The target is the STAS domain-containing protein from Blastopirellula.

Target sequence: MELHVVSHDGDVVQVAVSGRVTQDGSTRETEPISALIGLDAYQRTVLLNMQEADIIDSSGVGWLLTCHKRFNEANGKLIMFNMPQIVANVFKLMRLDSFFHIVANGEAAMRMAQGENRD

Starting antibody Fv, with heavy (H:) and light (L:) chains each numbered sequentially: VH: EVQLQQSGPELVKPGASVKMSCKASGYTDTSNYIHWVKQKPGQGLEWIGYIDINDGDTKYNEKFKGKATLTSDKSSSTAYMELSSLTSEDSAVYYCARLRADGYWGQGTLVTVSA VL: DIVMTQSPATLSVTPGDRVSLSCRASQSTEFGVHWYRQKSHESPRLLIKYTKGLESGIPSRFSGSGSGSDFTLSINSVEPEDVGVYYCQNVDPQTVTFGSGTKLEIK

All structures and binding outcomes described here are computed predictions, not measurements.

The first round tries L:G53A in CDR-L2, where the glycine only grazes the target's Asn72, Glu73 and Asn75. The variant is expected to bind about as well as the starting design, which remains the running best. Alanine brushes the two asparagines, and while L:Leu54 loses its backbone hydrogen bond to target Asn75, L:Glu30 and L:Phe31 pick up target Lys69. A methyl group seems to fit here without adding much.

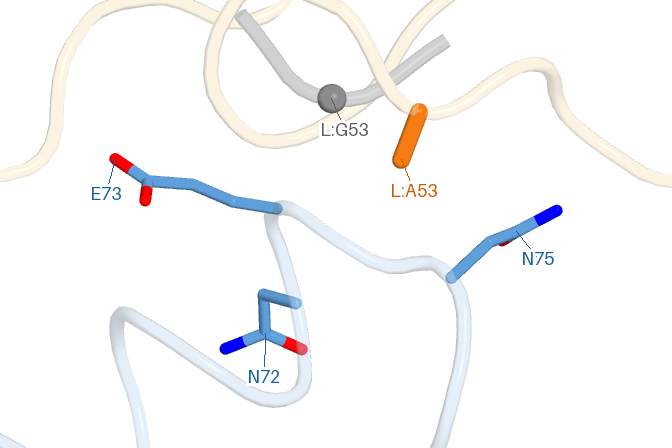
L:G53A beside target Asn72, Glu73 and Asn75, with the old side chain in gray, the new one in orange and target residues in blue. Dashes in these pictures mark polar contacts in a single prediction; some don't hold up in repeat predictions, and the text doesn't count them.

L:G53D places an aspartate at the same lightly touching position. This design is expected to be a much weaker binder and is set aside. It cannot be placed on the target with confidence, so any explanation is tentative: the larger side chain may be crowded, and its negative charge may be repelled by target Glu73.

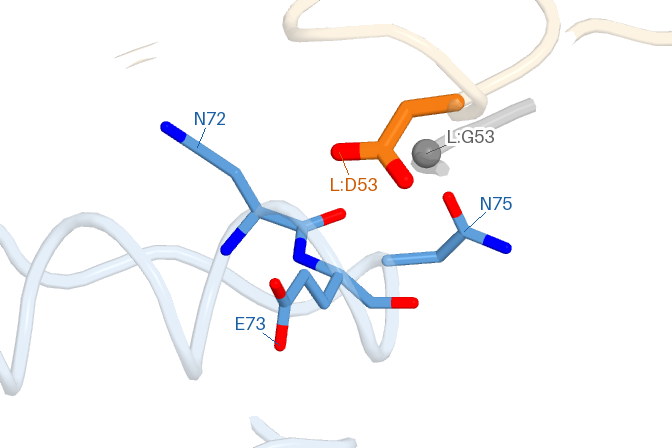
L:G53D with target Asn72, Glu73 and Asn75.

H:D102L replaces a CDR-H3 aspartate that has no lasting contact with the target. A weaker binder is expected, and the starting design stays. Leucine makes no lasting contact either. H:Arg100 and L:Tyr50 gain some packing, but H:Thr30 loses its backbone-to-backbone hydrogen bond with target Ile102. The effect is presumably indirect, perhaps through the shape of the loop.

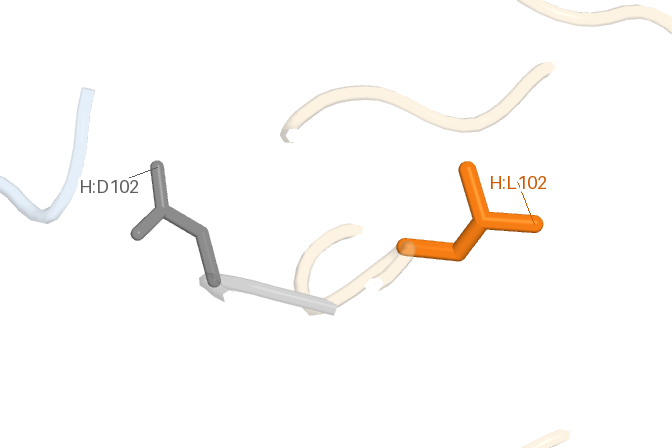
H:D102L, with the old binder laid onto the new pose and no target residue near enough to draw.

Next, H:Y33F removes the hydroxyl from a CDR-H1 tyrosine that hydrogen-bonds to target Lys92 and Asp97 and packs against Asp97 and Ser98. The result is expected to be a far weaker binder and is dropped. Phenylalanine keeps the packing but loses both hydrogen bonds. A hydroxyl can both donate and accept, which probably makes it well suited to this pair of opposite charges.

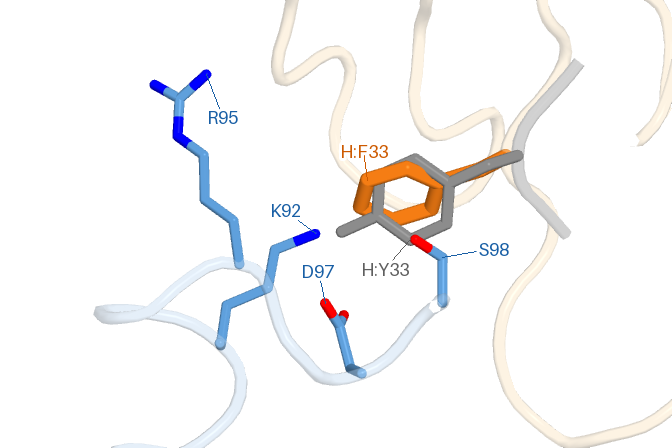
H:Y33F among target Lys92, Arg95, Asp97 and Ser98.

L:Y50R changes a CDR-L2 tyrosine that hydrogen-bonds to target His68 and lies against His68 and Asn72. The variant is expected to be a weaker binder, so the tyrosine stays. Arginine packs against target Phe99 instead, and L:Pro93 loses touch with target Leu96. A flexible, charged chain seems a poor substitute for a flat ring on this helix.

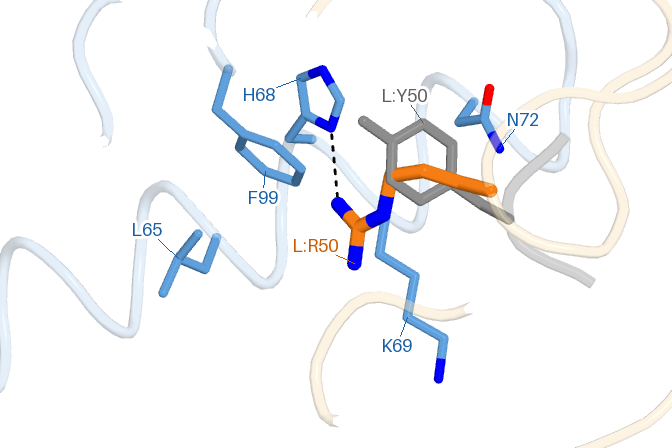
L:Y50R with target Leu65, His68, Lys69, Asn72 and Phe99.

H:D102N+L:G53D pairs a change at the noncontacting CDR-H3 aspartate with one at the glycine beside target Asn72, Glu73 and Asn75. The pair is expected to make a much weaker binder and is discarded. Again no reliable pose emerges. Because L:G53D does this alone, the round says little about the asparagine.

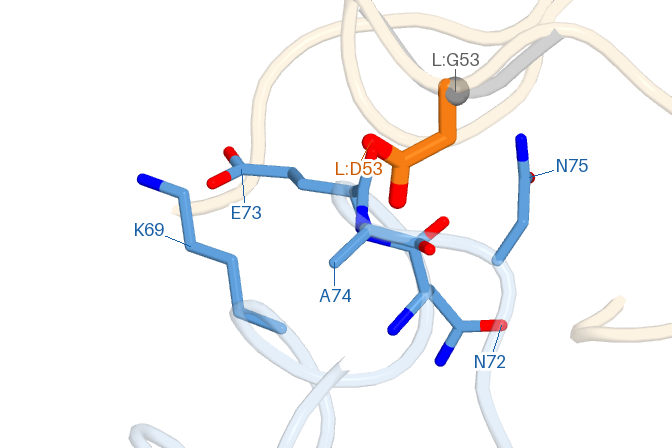
L:G53D, with the variant laid onto the earlier design's pose, near target Lys69, Asn72, Glu73, Ala74 and Asn75.

H:D29Y+H:R100H alters two heavy-chain loops. H:Asp29 in CDR-H1 only skims target residues Phe100 to Val103 and Met112, while H:Arg100 in CDR-H3 packs against target Ser98 and Phe99. This design is expected to be a stronger binder and becomes the running best. H:Tyr29 hydrogen-bonds to target His101 and packs against His101 and Met112. H:His100 keeps the arginine's contacts, and H:Thr30 gives up one of its hydrogen bonds to target Ile102. The tyrosine plausibly fills a surface that aspartate could hardly reach, but neither mutation is tested alone, so the credit belongs to the pair.

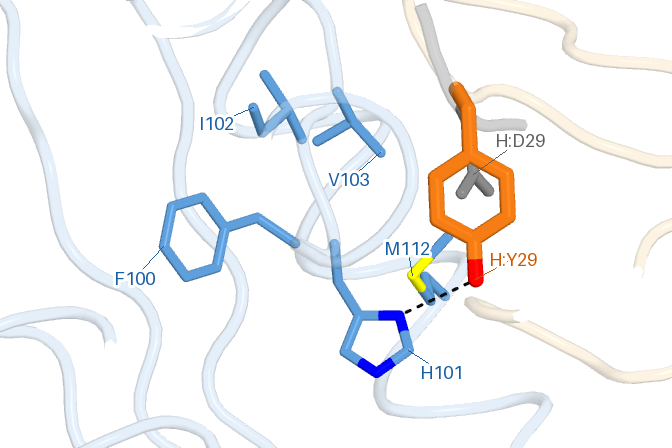
H:D29Y with target Phe100, His101, Ile102, Val103 and Met112.

On this new background, L:P93M replaces a CDR-L3 proline resting against target Arg95 and Phe99. The expectation is a weaker binder, and the proline is retained. Methionine packs against target Leu96 and Phe99, but both it and neighboring L:Gln94 lose hold of Arg95. Proline's rigidity may keep the loop in a shape that meets that arginine.

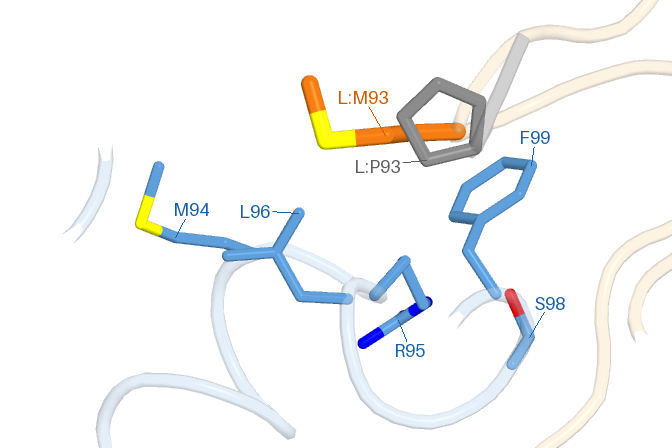
L:P93M near target Met94, Arg95, Leu96, Ser98 and Phe99.

H:G103V adds a side chain at a CDR-H3 position with no persistent target contact. The variant is expected to be a stronger binder and takes over as the running best. Valine also stays clear of the target, but H:Asp102 now forms a salt bridge with target Lys77, H:Ala101 packs against target His101, and H:Ser31 against target Ser98. L:Pro93 loses its contact with target Arg95. Valine allows fewer backbone conformations than glycine, so it may settle the loop where its neighbors can reach the target.

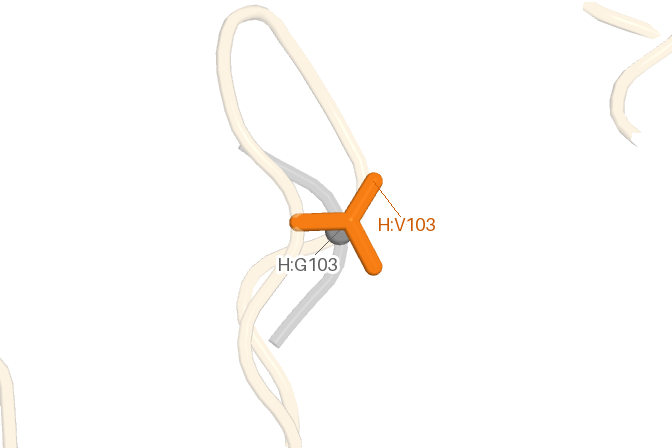
H:G103V, with no target residue near enough to draw.

H:T30F changes a CDR-H1 threonine that makes a backbone-to-backbone hydrogen bond with target Ile102 and packs against Val103 and Ala104. It is expected to yield a far weaker binder and is not kept. The backbone bond survives, but the ring lies against target Ala88 and Ile102 instead. Despite new contacts elsewhere, H:Tyr29 loses its packing on target His101, H:Ser31 its packing on Ser98, and H:Asp102 its bridge to Lys77. The bulky ring probably disturbs how both loops sit.

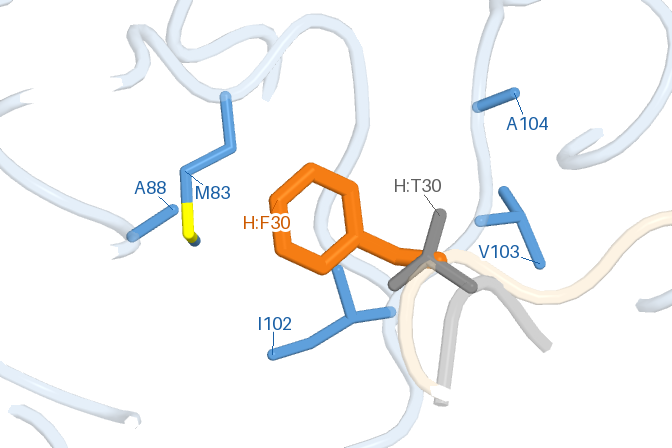
H:T30F with target Met83, Ala88, Ile102, Val103 and Ala104.

L:V91L lengthens a CDR-L3 side chain that packs against target Phe99. Expected binding is essentially unchanged, and the running best stands. Leucine only grazes Phe99, and small shifts follow: L:Phe31 gains target Leu96, for example, while H:Asp57 loses its salt bridge to target Lys92. The gains and losses appear to cancel.

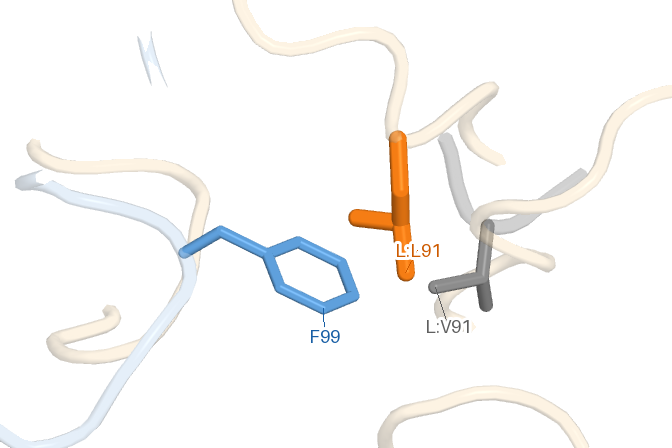
L:V91L beside target Phe99.

H:Y50W+L:G53S changes a CDR-H2 tyrosine that hydrogen-bonds to target Arg95, along with the glycine that skims target Asn72, Glu73 and Asn75. The pair is expected to bind about as well as the running best and is not carried forward. Tryptophan trades the hydrogen bond for packing against Arg95, and serine hydrogen-bonds to the backbone of Asn72 and Glu73. Both may be tolerated, or one may offset the other.

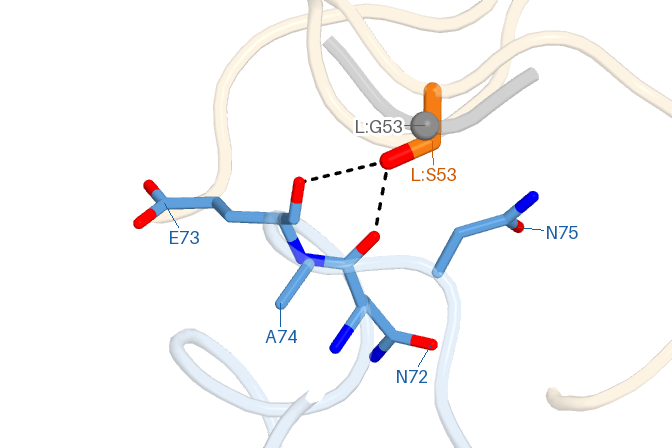
L:G53S with target Asn72, Glu73, Ala74 and Asn75.

In L:T29S+L:Q94D, the CDR-L1 threonine has no regular target contact, and the CDR-L3 glutamine packs against target Arg95. No real change in binding is expected, so neither mutation is adopted. Serine stays out of contact, while aspartate keeps the packing and adds a salt bridge to Arg95. That arginine already pairs with H:Asp57, and a second bridge may barely repay the cost of stripping water from another charge.

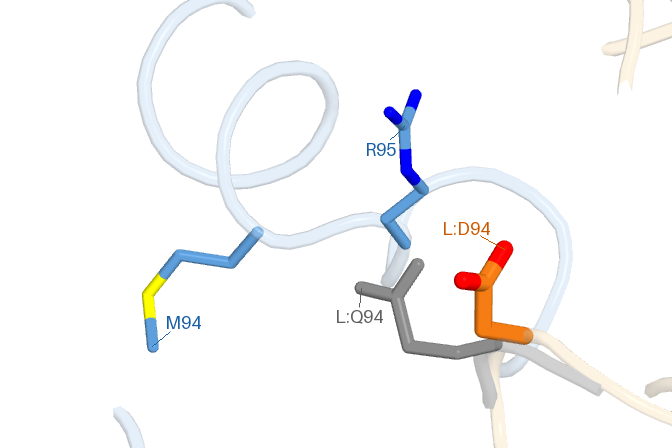
L:Q94D near target Met94 and Arg95.

H:Y33K+H:R98S replaces the tyrosine bonded to target Lys92 and Asp97, and a CDR-H3 arginine that just brushes target Ser98. A much weaker binder is expected, and the running best holds. Lysine forms a salt bridge with Asp97 and packs against Ser98, the new serine makes no lasting contact, and the pose shifts. H:Ser31 loses its bond to the Asp97 backbone, H:Asp57 its bridge to Lys92, and H:His100 its packing on Phe99. Lysine cannot accept a hydrogen bond from Lys92 as tyrosine can, which fits the H:Y33F result, though losing the arginine may also matter.

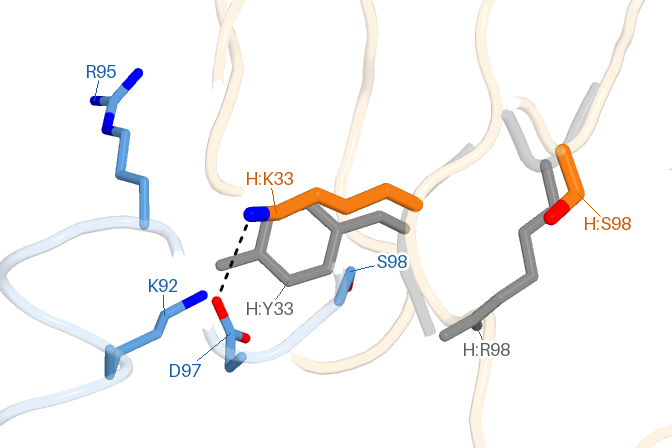
H:Y33K+H:R98S with target Lys92, Arg95, Asp97 and Ser98.

L:G53V returns to the glycine alongside target Asn72, Glu73 and Asn75. This variant is expected to be a weaker binder and is left behind. Valine packs against Asn75, but L:Tyr50 loses its packing on target His68 and L:Glu30 its backbone hydrogen bond to target Lys69. Taken with the alanine, serine and aspartate variants, this suggests room for only a small side chain.

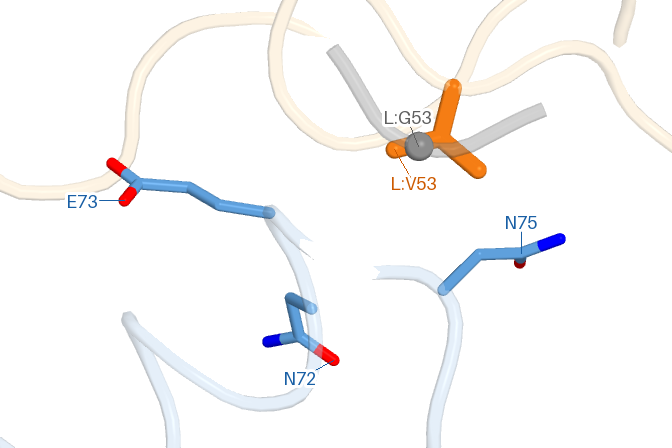
L:G53V with target Asn72, Glu73 and Asn75.

H:D52T+H:D102P removes two aspartates. H:Asp52 in CDR-H2 forms a salt bridge with target Lys92, though it lies near the like-charged Asp97, and H:Asp102 bridges to target Lys77. The double mutant is expected to be a far weaker binder and is not kept. Neither new residue holds a contact, and the hydrogen bond from H:Tyr33 to Lys92 is among the further losses. Giving up both bridges probably outweighs any relief of repulsion, and proline may also distort the loop, but these effects cannot be separated.

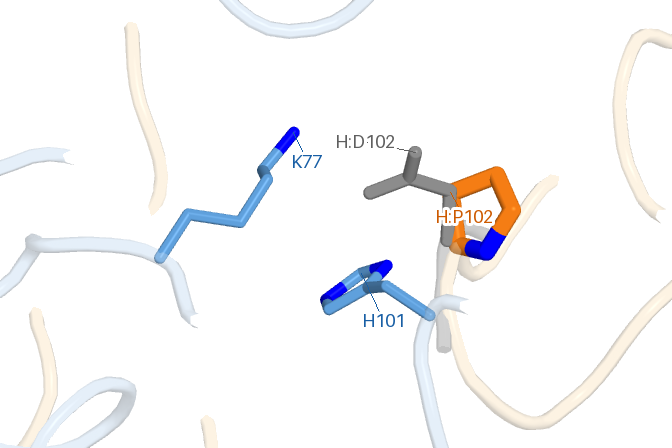
H:D102P with target Lys77 and His101.

The best design overall carries H:D29Y+H:R100H+H:G103V. It has a confidently modelled interface and is expected to be a much stronger binder than the starting design.

Its sequence: VH: EVQLQQSGPELVKPGASVKMSCKASGYTYTSNYIHWVKQKPGQGLEWIGYIDINDGDTKYNEKFKGKATLTSDKSSSTAYMELSSLTSEDSAVYYCARLHADVYWGQGTLVTVSA VL: DIVMTQSPATLSVTPGDRVSLSCRASQSTEFGVHWYRQKSHESPRLLIKYTKGLESGIPSRFSGSGSGSDFTLSINSVEPEDVGVYYCQNVDPQTVTFGSGTKLEIK

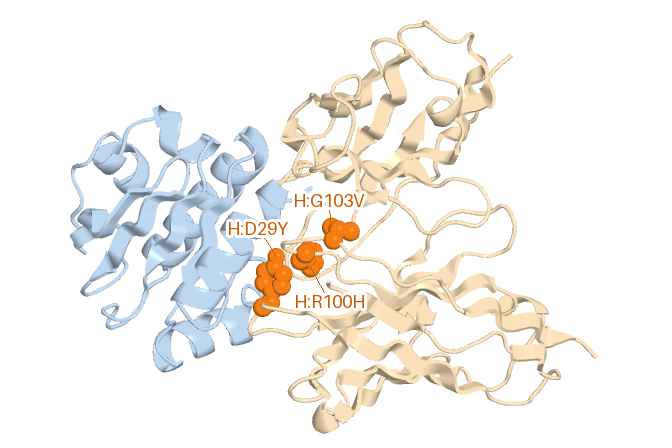
The whole final complex, with the target in pale blue, the binder in pale orange and side chains that differ from the start as orange spheres.

The predictions favor a binder that meets the target's charged patch with polar groups: H:Tyr33 linking Lys92 and Asp97, and H:Asp52, H:Asp55 and H:Asp57 around Lys92 and Arg95. Along target His101 to Ala104, they favor a compact H:Thr30 bonded to the Ile102 backbone, with H:Tyr29, introduced together with H:His100, covering His101 and Met112. In CDR-H3, they favor H:Val103 beside an H:Asp102 that reaches target Lys77.

Target Phe99 is surrounded by H:His100, L:Phe31, L:Val91 and L:Pro93, with the proline preferred to methionine, and the helix bearing target His68 and Asn72 suits the aromatic L:Tyr50. The predictions disfavor losing the H:Tyr33 hydroxyl, a bulky ring at H:30, removing H:Asp52 and H:Asp102 together, and a branched or acidic side chain at L:53. New contacts bring little when they displace those already holding the interface.